# Designing a nanobody against a bacterial RNA-binding S4 domain-containing protein

Target sequence: MRLDKYLQVTGLIKRRALANEACKLGLVKVNGVAAKATREVGVDDVIDISLARREMSIKVLQLISGNSLKKTIRHEYFSVLKDVEKTVVDDFWQDNPDE

Starting nanobody, numbered sequentially along the chain: QVQLVESGGGLVQPGGSLRLSCAASGFTIDDYRMGWYRQAPGKQRELVARFYFELGTIYADSVKGRFTISGDNAKNTVYLQMNSLKPEDTAVYYCNAQEYPETDGDPTYKYWGQGTQVTVSS

Structure prediction before any mutation:
């Protein structure tokens, strides 16, 4: 399975096009090396993902054969090694129309 | 029909602040990669800021720490807060919306506003 599809199917990045861009922006590493969206994901791969609000690392336990993965069974397919919230001062989305 | 309308430009002294607005119609801004570009006379248009959702925002090095892009879904509007303005920031500022391609090979449709002039001068 391509890395960009894997990221989308696991729900780590919501959209496949955005997962592809994450790889192009250098926000995704496989086994410590920045990876292209076309990289084939394998068992025991360690995937590092840098998001705006989170730094995540996961280890692949078993390959995914479907187009989606239920949240309740994710622990059977990958383990979370790191999930650290980033300190972010400004959010993009605002709710204050009169500022 | 897709439309982007910029406003909030003007003349400001160095060190001043402005907030640009981009009102979008014909689409919802949470479906598009929204960004700001600028073009000074005789120069190529350059990226100022672009929002990539959960991946975060990319800023030009020349504006980091001074400019902030933001969006309001209820108003379908994108903003650029510009602080500590310098004469070098003088340009026409353009709002831009880029569609998500469904596959790697698909064309990316881009939409542009008319632009708003920002002039930073004593």
């Amino acid at each position: 399975m391509r890395l960009d599809k894997y990221l989308q199917v696991t729900g780590l990045i919501k959209r496949r096009a955005l997962a592809n861009e994450a790889c192009k922006l250098g926000l995704v590493k496989v086994n410590g090396v920045a990876a292209k969206a076309t990289r084939e994901v394998g068992v025991d791969d360690v995937i590092d993902i840098s998001l705006a609000r989170r730094e995540m690392s996961i280890k692949v336990l078993q390959l995914i054969s479907g187009n989606s993965l239920k949240k309740t069974i994710r622990h059977e397919y990958f383990s979370v090694l790191k999930d650290v919230e980033k300190t972010v001062v400004d959010d993009f989305w605002q709710d204050n129309p009169d500022e | 029909q897709v439309q982007l309308v910029e406003s909030g430009g003007g003349l400001v002294q160095p060190g001043g602040s402005l907030r640009l607005s981009c009102a979008a119609s014909g689409f919802t801004i949470d479906d598009y990669r929204m960004g700001w570009y600028r073009q000074a006379p005789g120069k190529q248009r350059e990226l100022v800021a672009r929002f990539y959702f959960e991946l975060g925002t990319i800023y030009a090095d020349s504006v980091k720490g001074r400019f902030t892009i933001s969006g309001d879904n209820a108003k379908n509007t994108v903003y650029l807060q510009m602080n500590s303005l310098k004469p070098e920031d003088t340009a026409v500022y353009y709002c831009n919306a880029q569609e998500y391609p469904e596959t790697d090979g698909d064309p990316t449709y881009k939409y542009w506003g008319q632009g708003t002039q920002v002039t930073v001068s004593s």

All structures and binding effects here are computed estimates that no experiment has tested.

## The CDR2 loop

What is the binding outcome of L55R + D104T?

Result: A predicted reduction. In CDR2, Leu55 rests against target Leu18, Ala22 and Leu27, while Asp104 in CDR3 has no steady partner. The variant cannot be placed confidently, perhaps because charged arginine suits that nonpolar patch poorly.

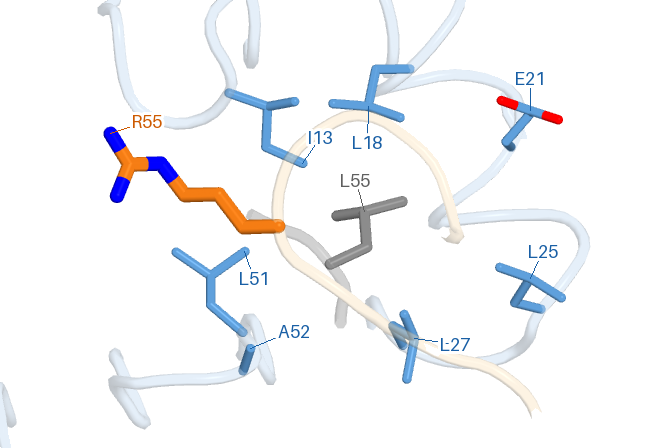
L55R on the parent's pose near target Leu18 and Leu27, with the old side chain gray, the new one orange and target residues blue. Dashes in these pictures mark polar contacts in a single prediction; the text counts only contacts that most of the models share.

How does L55P + G56R change binding?

Result: It is predicted to erode binding. No reliable pose emerges. Proline shortens the side chain at 55 and constrains the backbone, while arginine adds bulk where Gly56 only grazes target Ala52. Either could disturb the loop.

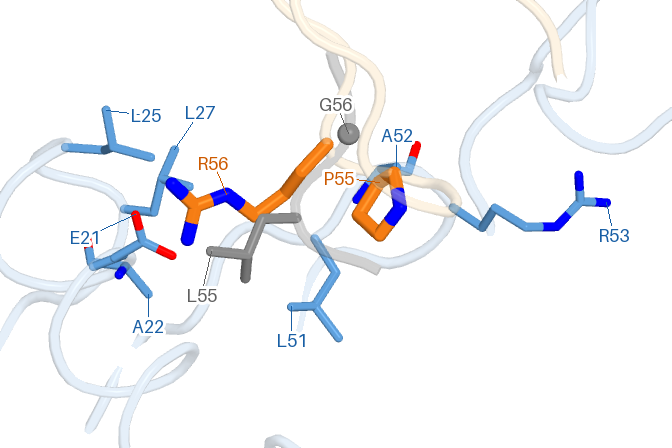
L55P + G56R on the parent's pose, near target Leu25, Leu27 and Ala52.

Would swapping the parent sequence for F53Y + T57N improve the design?

Result: Yes, a predicted improvement. Phe53 lies against target Leu18, whereas Tyr53 meets target Arg53 and Trp93 and makes a backbone hydrogen bond to that arginine. Position 57 has no steady contact either way. Binder Asp31 gains a salt bridge to target Arg15 and Tyr52 a hydrogen bond to target Glu21, though Ile29, Phe51 and Glu54 lose contacts. The more polar ring may help reseat the loop, but neither substitution is tested alone. Both enter the parent sequence.

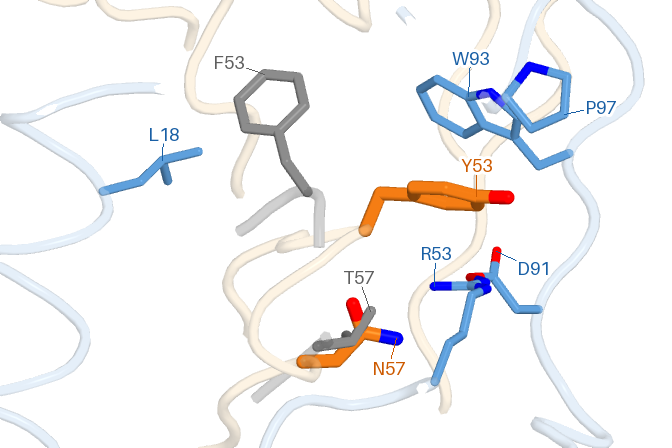
F53Y + T57N with target Leu18, Arg53 and Trp93.

## Charged and aromatic positions across the loops

Is R33K + E102A a good or bad idea for binding?

Result: A bad idea, as modeled affinity drops. In CDR1, lysine keeps the salt bridge that Arg33 makes with target Glu21, and CDR3 position 102 has no steady partner before or after. The pose shifts, but the contacts do not explain the decline.

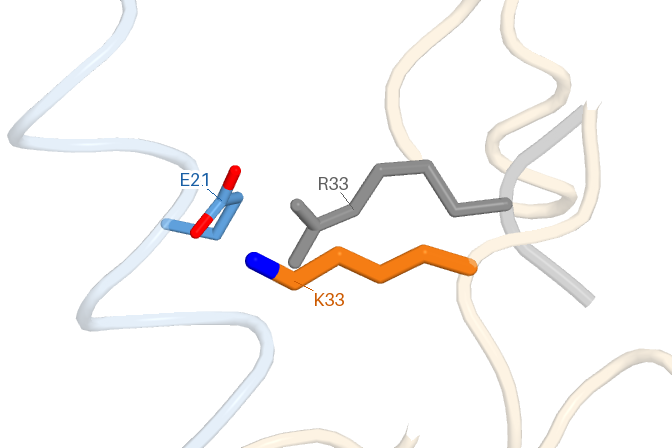
R33K beside target Glu21.

What does E54I + E102A do to binding?

Result: A reduction is predicted. The parent's Glu54, in CDR2, forms a backbone-to-backbone hydrogen bond with target Ala52. Isoleucine could in principle keep it, but the variant has no dependable pose, leaving the cause open.

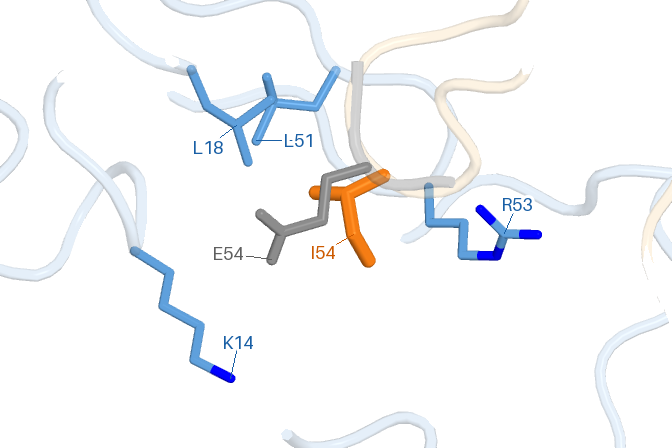
E54I on the parent's pose, near target Lys14 and Leu18.

How does D31W + Y53E affect binding?

Result: It sharply erodes predicted binding. The variant removes the CDR1 charge that pairs with target Arg15 and the ring that lies against target Arg53 and Trp93. Either loss may explain why its placement is uncertain.

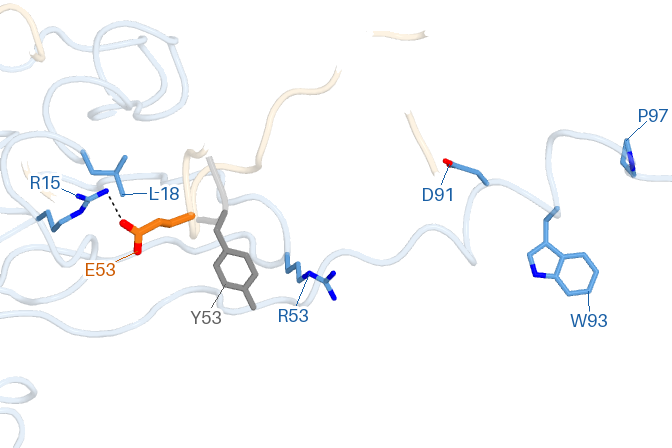
Y53E near target Arg53 and Trp93.

Would Y53N + G56T improve on the parent sequence?

Result: No, a large predicted setback, with no trustworthy pose. Asparagine offers much less packing surface than Tyr53, and branched threonine may not fit the backbone shape that Gly56 allows beside target Ala52.

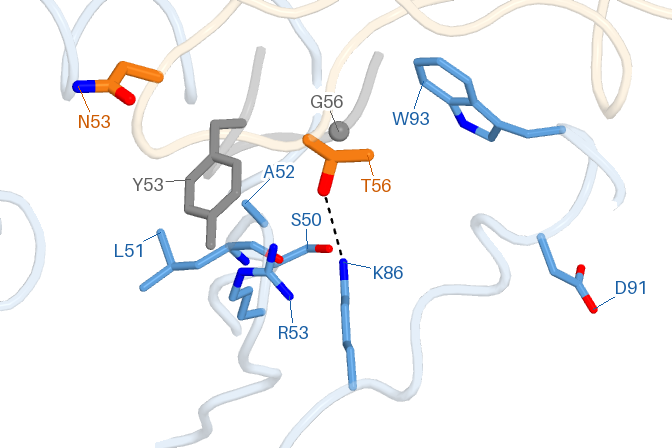
Y53N + G56T near target Ala52, Arg53 and Trp93.

R50N + Y52D: good idea or bad?

Result: Bad, since expected binding falls. In CDR2, Arg50 has no steady partner, but Tyr52 touches and hydrogen bonds to target Glu21. Aspartate would bring a like charge near that glutamate, a plausible reason the model finds no firm pose.

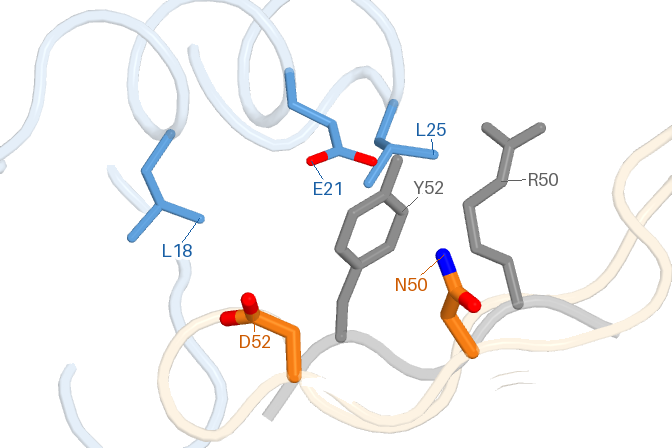
R50N + Y52D near target Glu21 and Leu25.

What is the binding outcome of R33K + Y52M?

Result: A large predicted improvement. Lys33 keeps the salt bridge to target Glu21, while Met52 gives up the tyrosine's contacts there and settles against target Leu25. In the shifted pose, binder Leu55 also reaches Leu25, Ile58 leaves it, and Glu54 pairs with target Lys14. Binder Asp31 adds a backbone hydrogen bond to target Arg15.

R33K also appears in an earlier, weaker variant, so flexible, nonpolar methionine is the likelier contributor, though this is an inference. Both substitutions are carried forward.

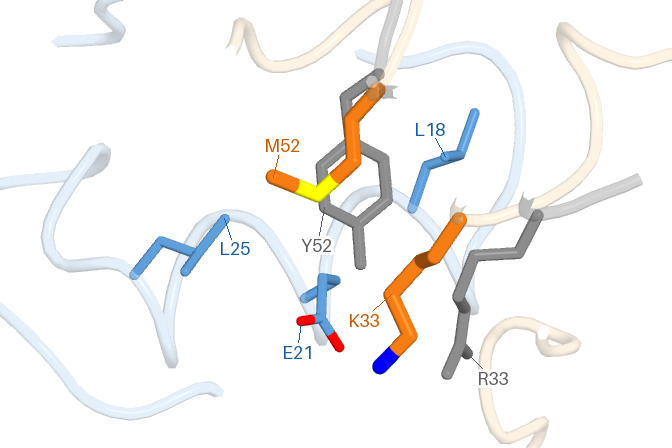
R33K + Y52M with target Leu18, Glu21 and Leu25.

## Around target Lys14, Arg15 and Ala52

How does E54I + Y100F alter binding?

Result: It greatly weakens modeled binding. Ile54 keeps the backbone bond to target Ala52 but loses the glutamate's salt bridge to target Lys14 and its packing on Lys14 and Leu18. In CDR3, Phe100 retains target Leu18 and Glu21 but lets go of Ala17. The pose also moves, taking binder Tyr53 away from target Arg53, so the damage may be spread across several positions.

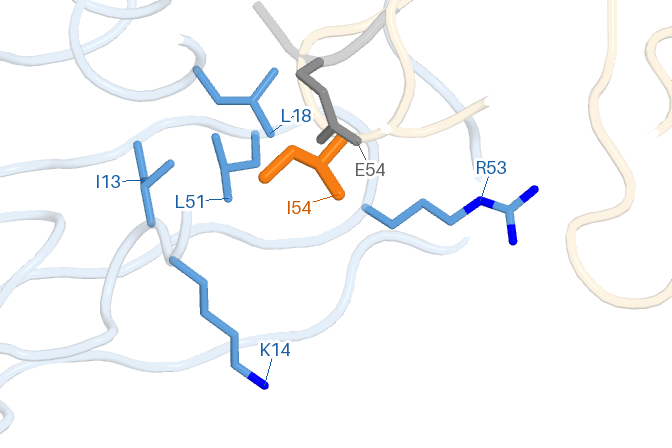
E54I near target Lys14 and Leu18.

Would switching to D31G + Y53H give a better design?

Result: No, the prediction is a major setback. Glycine cannot make Asp31's salt bridge to target Arg15, and histidine offers target Arg53 a smaller ring than tyrosine does. Without a convincing pose, the two effects cannot be told apart.

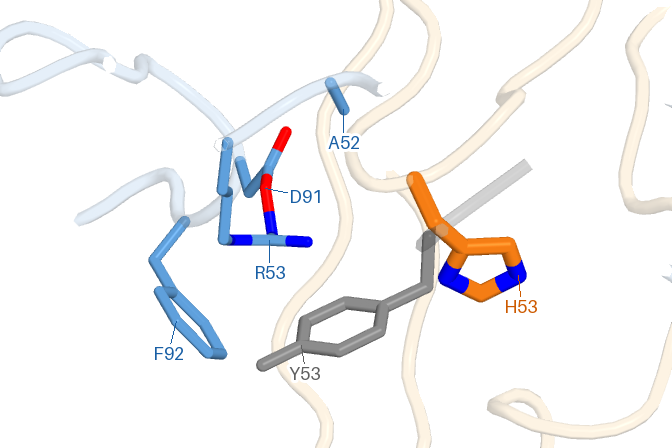
Y53H on the parent's pose, near target Arg53 and Phe92.

Is D31W + E54K a good or bad move?

Result: A bad one, as predicted affinity drops steeply. Trp31 touches target Arg15 but cannot pair with its charge. Lys54 keeps only the backbone bond to target Ala52, and its positive charge probably suits neighboring target Lys14 poorly. The binder shifts, and its Tyr53 loses target Arg53.

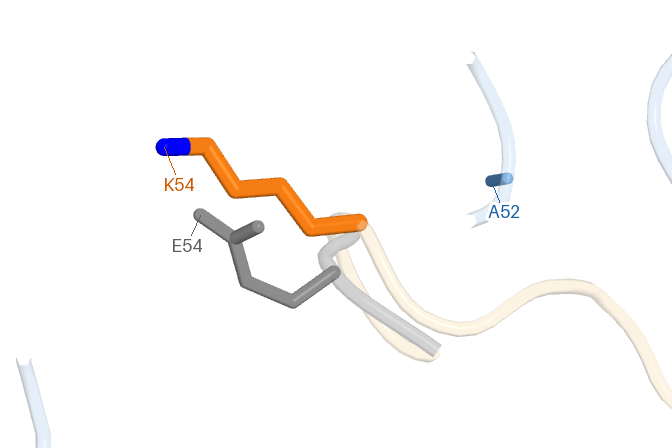
E54K beside target Ala52, with the parent laid onto the new pose.

What outcome follows from E54R + L55S?

Result: A large reduction in computed binding, with no settled pose. Arginine reverses the charge facing target Lys14. Small, polar serine probably cannot cover target Glu21, Ala22, Leu25 and Leu27 as Leu55 does.

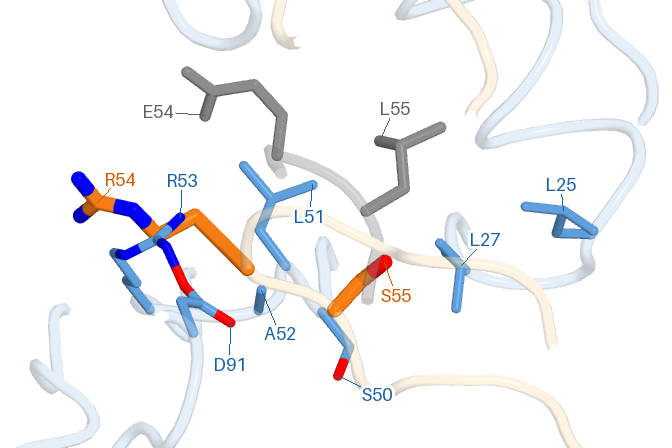
E54R + L55S on the parent's pose, near target Leu25, Leu27 and Ala52.

## The flanks of CDR2 and the CDR3 loop

How does F51N + G56M change binding?

Result: It severely erodes predicted binding, and the placement is unreliable. Phe51 has no steady target contact in this parent and Gly56 just brushes target Ala52, so lost contacts explain little. These residues may instead support the shape of CDR2.

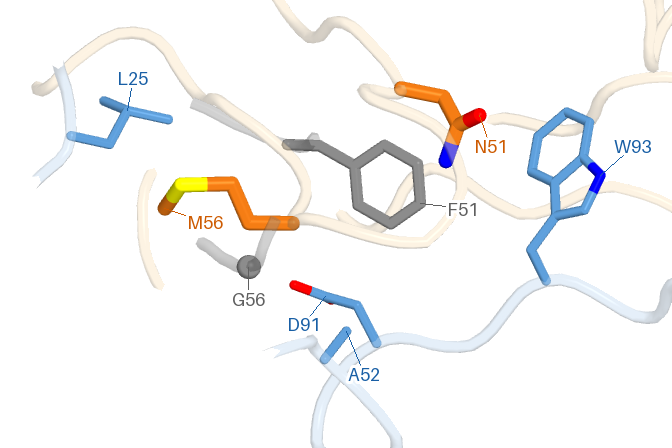
F51N + G56M near target Leu25, Ala52 and Trp93.

Would replacing the parent sequence with I58M + P101V help?

Result: Yes, the model predicts an improvement. Ile58 in CDR2 has no steady partner, whereas the longer Met58 reaches target Phe92 and Gln94. In CDR3, position 101 only skims the target helix with either residue. As the pose shifts, binder Tyr37 meets target Glu99, Tyr59 meets target Asp91 and Leu55 regains target Leu18, while Asp31 releases target Arg15. Wider coverage may account for the gain, which belongs to the pair. Both substitutions join the parent sequence.

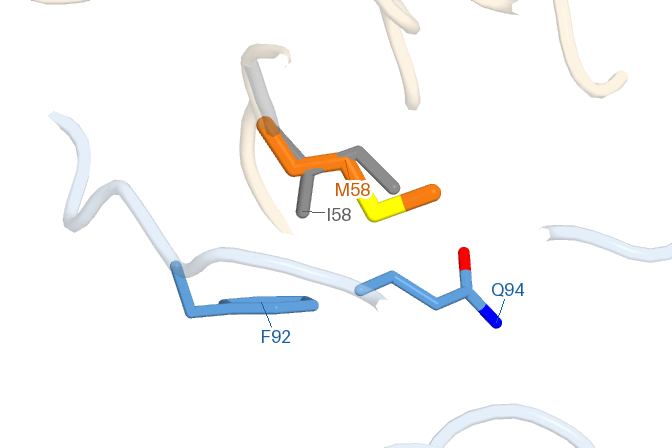
I58M with target Phe92 and Gln94, with the parent laid onto the new pose.

E54I + K110Y: good or bad for binding?

Result: Bad, with a steep predicted drop. Ile54 again keeps the backbone bond to target Ala52 but loses packing on target Leu18. In CDR3, Lys110 forms a salt bridge with target Glu99, which uncharged tyrosine cannot replace, and binder Tyr37 leaves Glu99 too. A restored bridge from binder Asp31 to target Arg15 apparently does not compensate.

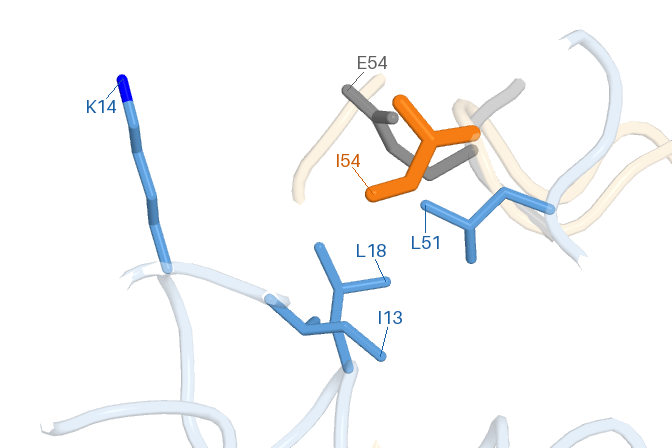
E54I with target Lys14 and Leu18.

What is the binding outcome of L55Y + D104H?

Result: A large predicted reduction, with no confident placement. Tyrosine may be too bulky for the site Leu55 fills among target Leu18, Glu21, Ala22, Leu25 and Leu27. Histidine also removes the negative charge with which Asp104 now pairs with target Lys24.

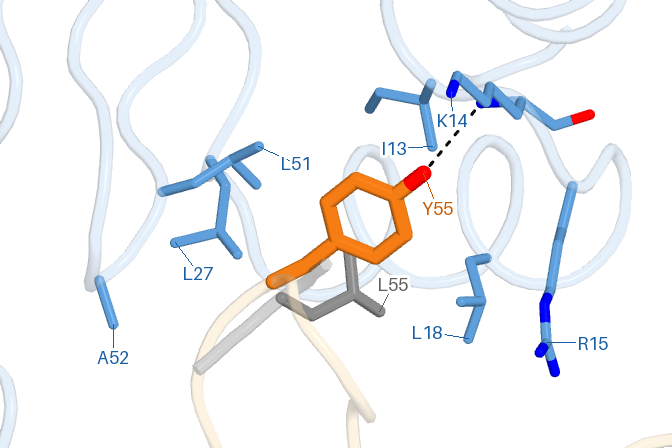
L55Y on the parent's pose, near target Leu18 and Leu27.

## The whole interface

The best design carries R33K + Y52M + F53Y + T57N + I58M + P101V. It is predicted to bind far better than the starting nanobody, and its interface is modeled with confidence.

Its sequence: QVQLVESGGGLVQPGGSLRLSCAASGFTIDDYKMGWYRQAPGKQRELVARFMYELGNMYADSVKGRFTISGDNAKNTVYLQMNSLKPEDTAVYYCNAQEYVETDGDPTYKYWGQGTQVTVSS

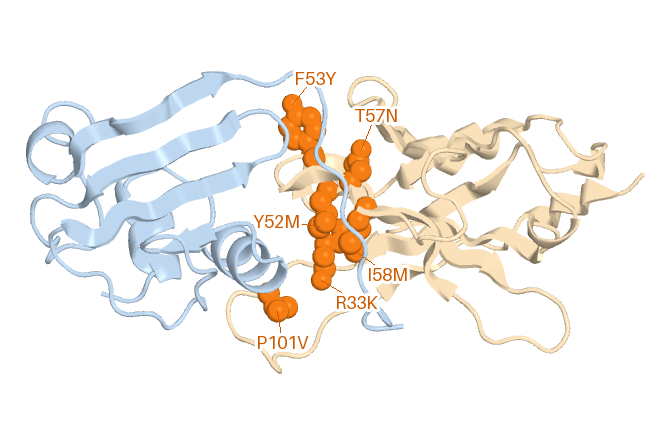
The whole complex, with the target pale blue, the binder pale orange and side chains that differ from the start as orange spheres.

## What this target wants from a binder

Because substitutions come in pairs, preferences at single positions are inferred. The predictions favor medium-sized nonpolar side chains in CDR2: Leu55 on the target patch from Leu18 to Leu27, Met52 on target Leu25, and Met58 on target Phe92 and Gln94. They also favor Tyr53 against target Arg53, Glu54 beside target Leu18 with its backbone bonded to Ala52, and Tyr100 along the target helix.

Complementary charges surround this core in the model. Binder Lys33 pairs with target Glu21, Asp104 with target Lys24, and Lys110 with target Glu99. The bridge from binder Asp31 to target Arg15 appears dispensable, although variants that replace Asp31 fare much worse.

The predictions disfavor arginine, proline, serine or tyrosine at binder position 55, isoleucine or a positive charge at 54, glutamate, asparagine or histidine at 53, and aspartate at 52. They also favor leaving Gly56 in place, since every variant that enlarges it is predicted to bind less well.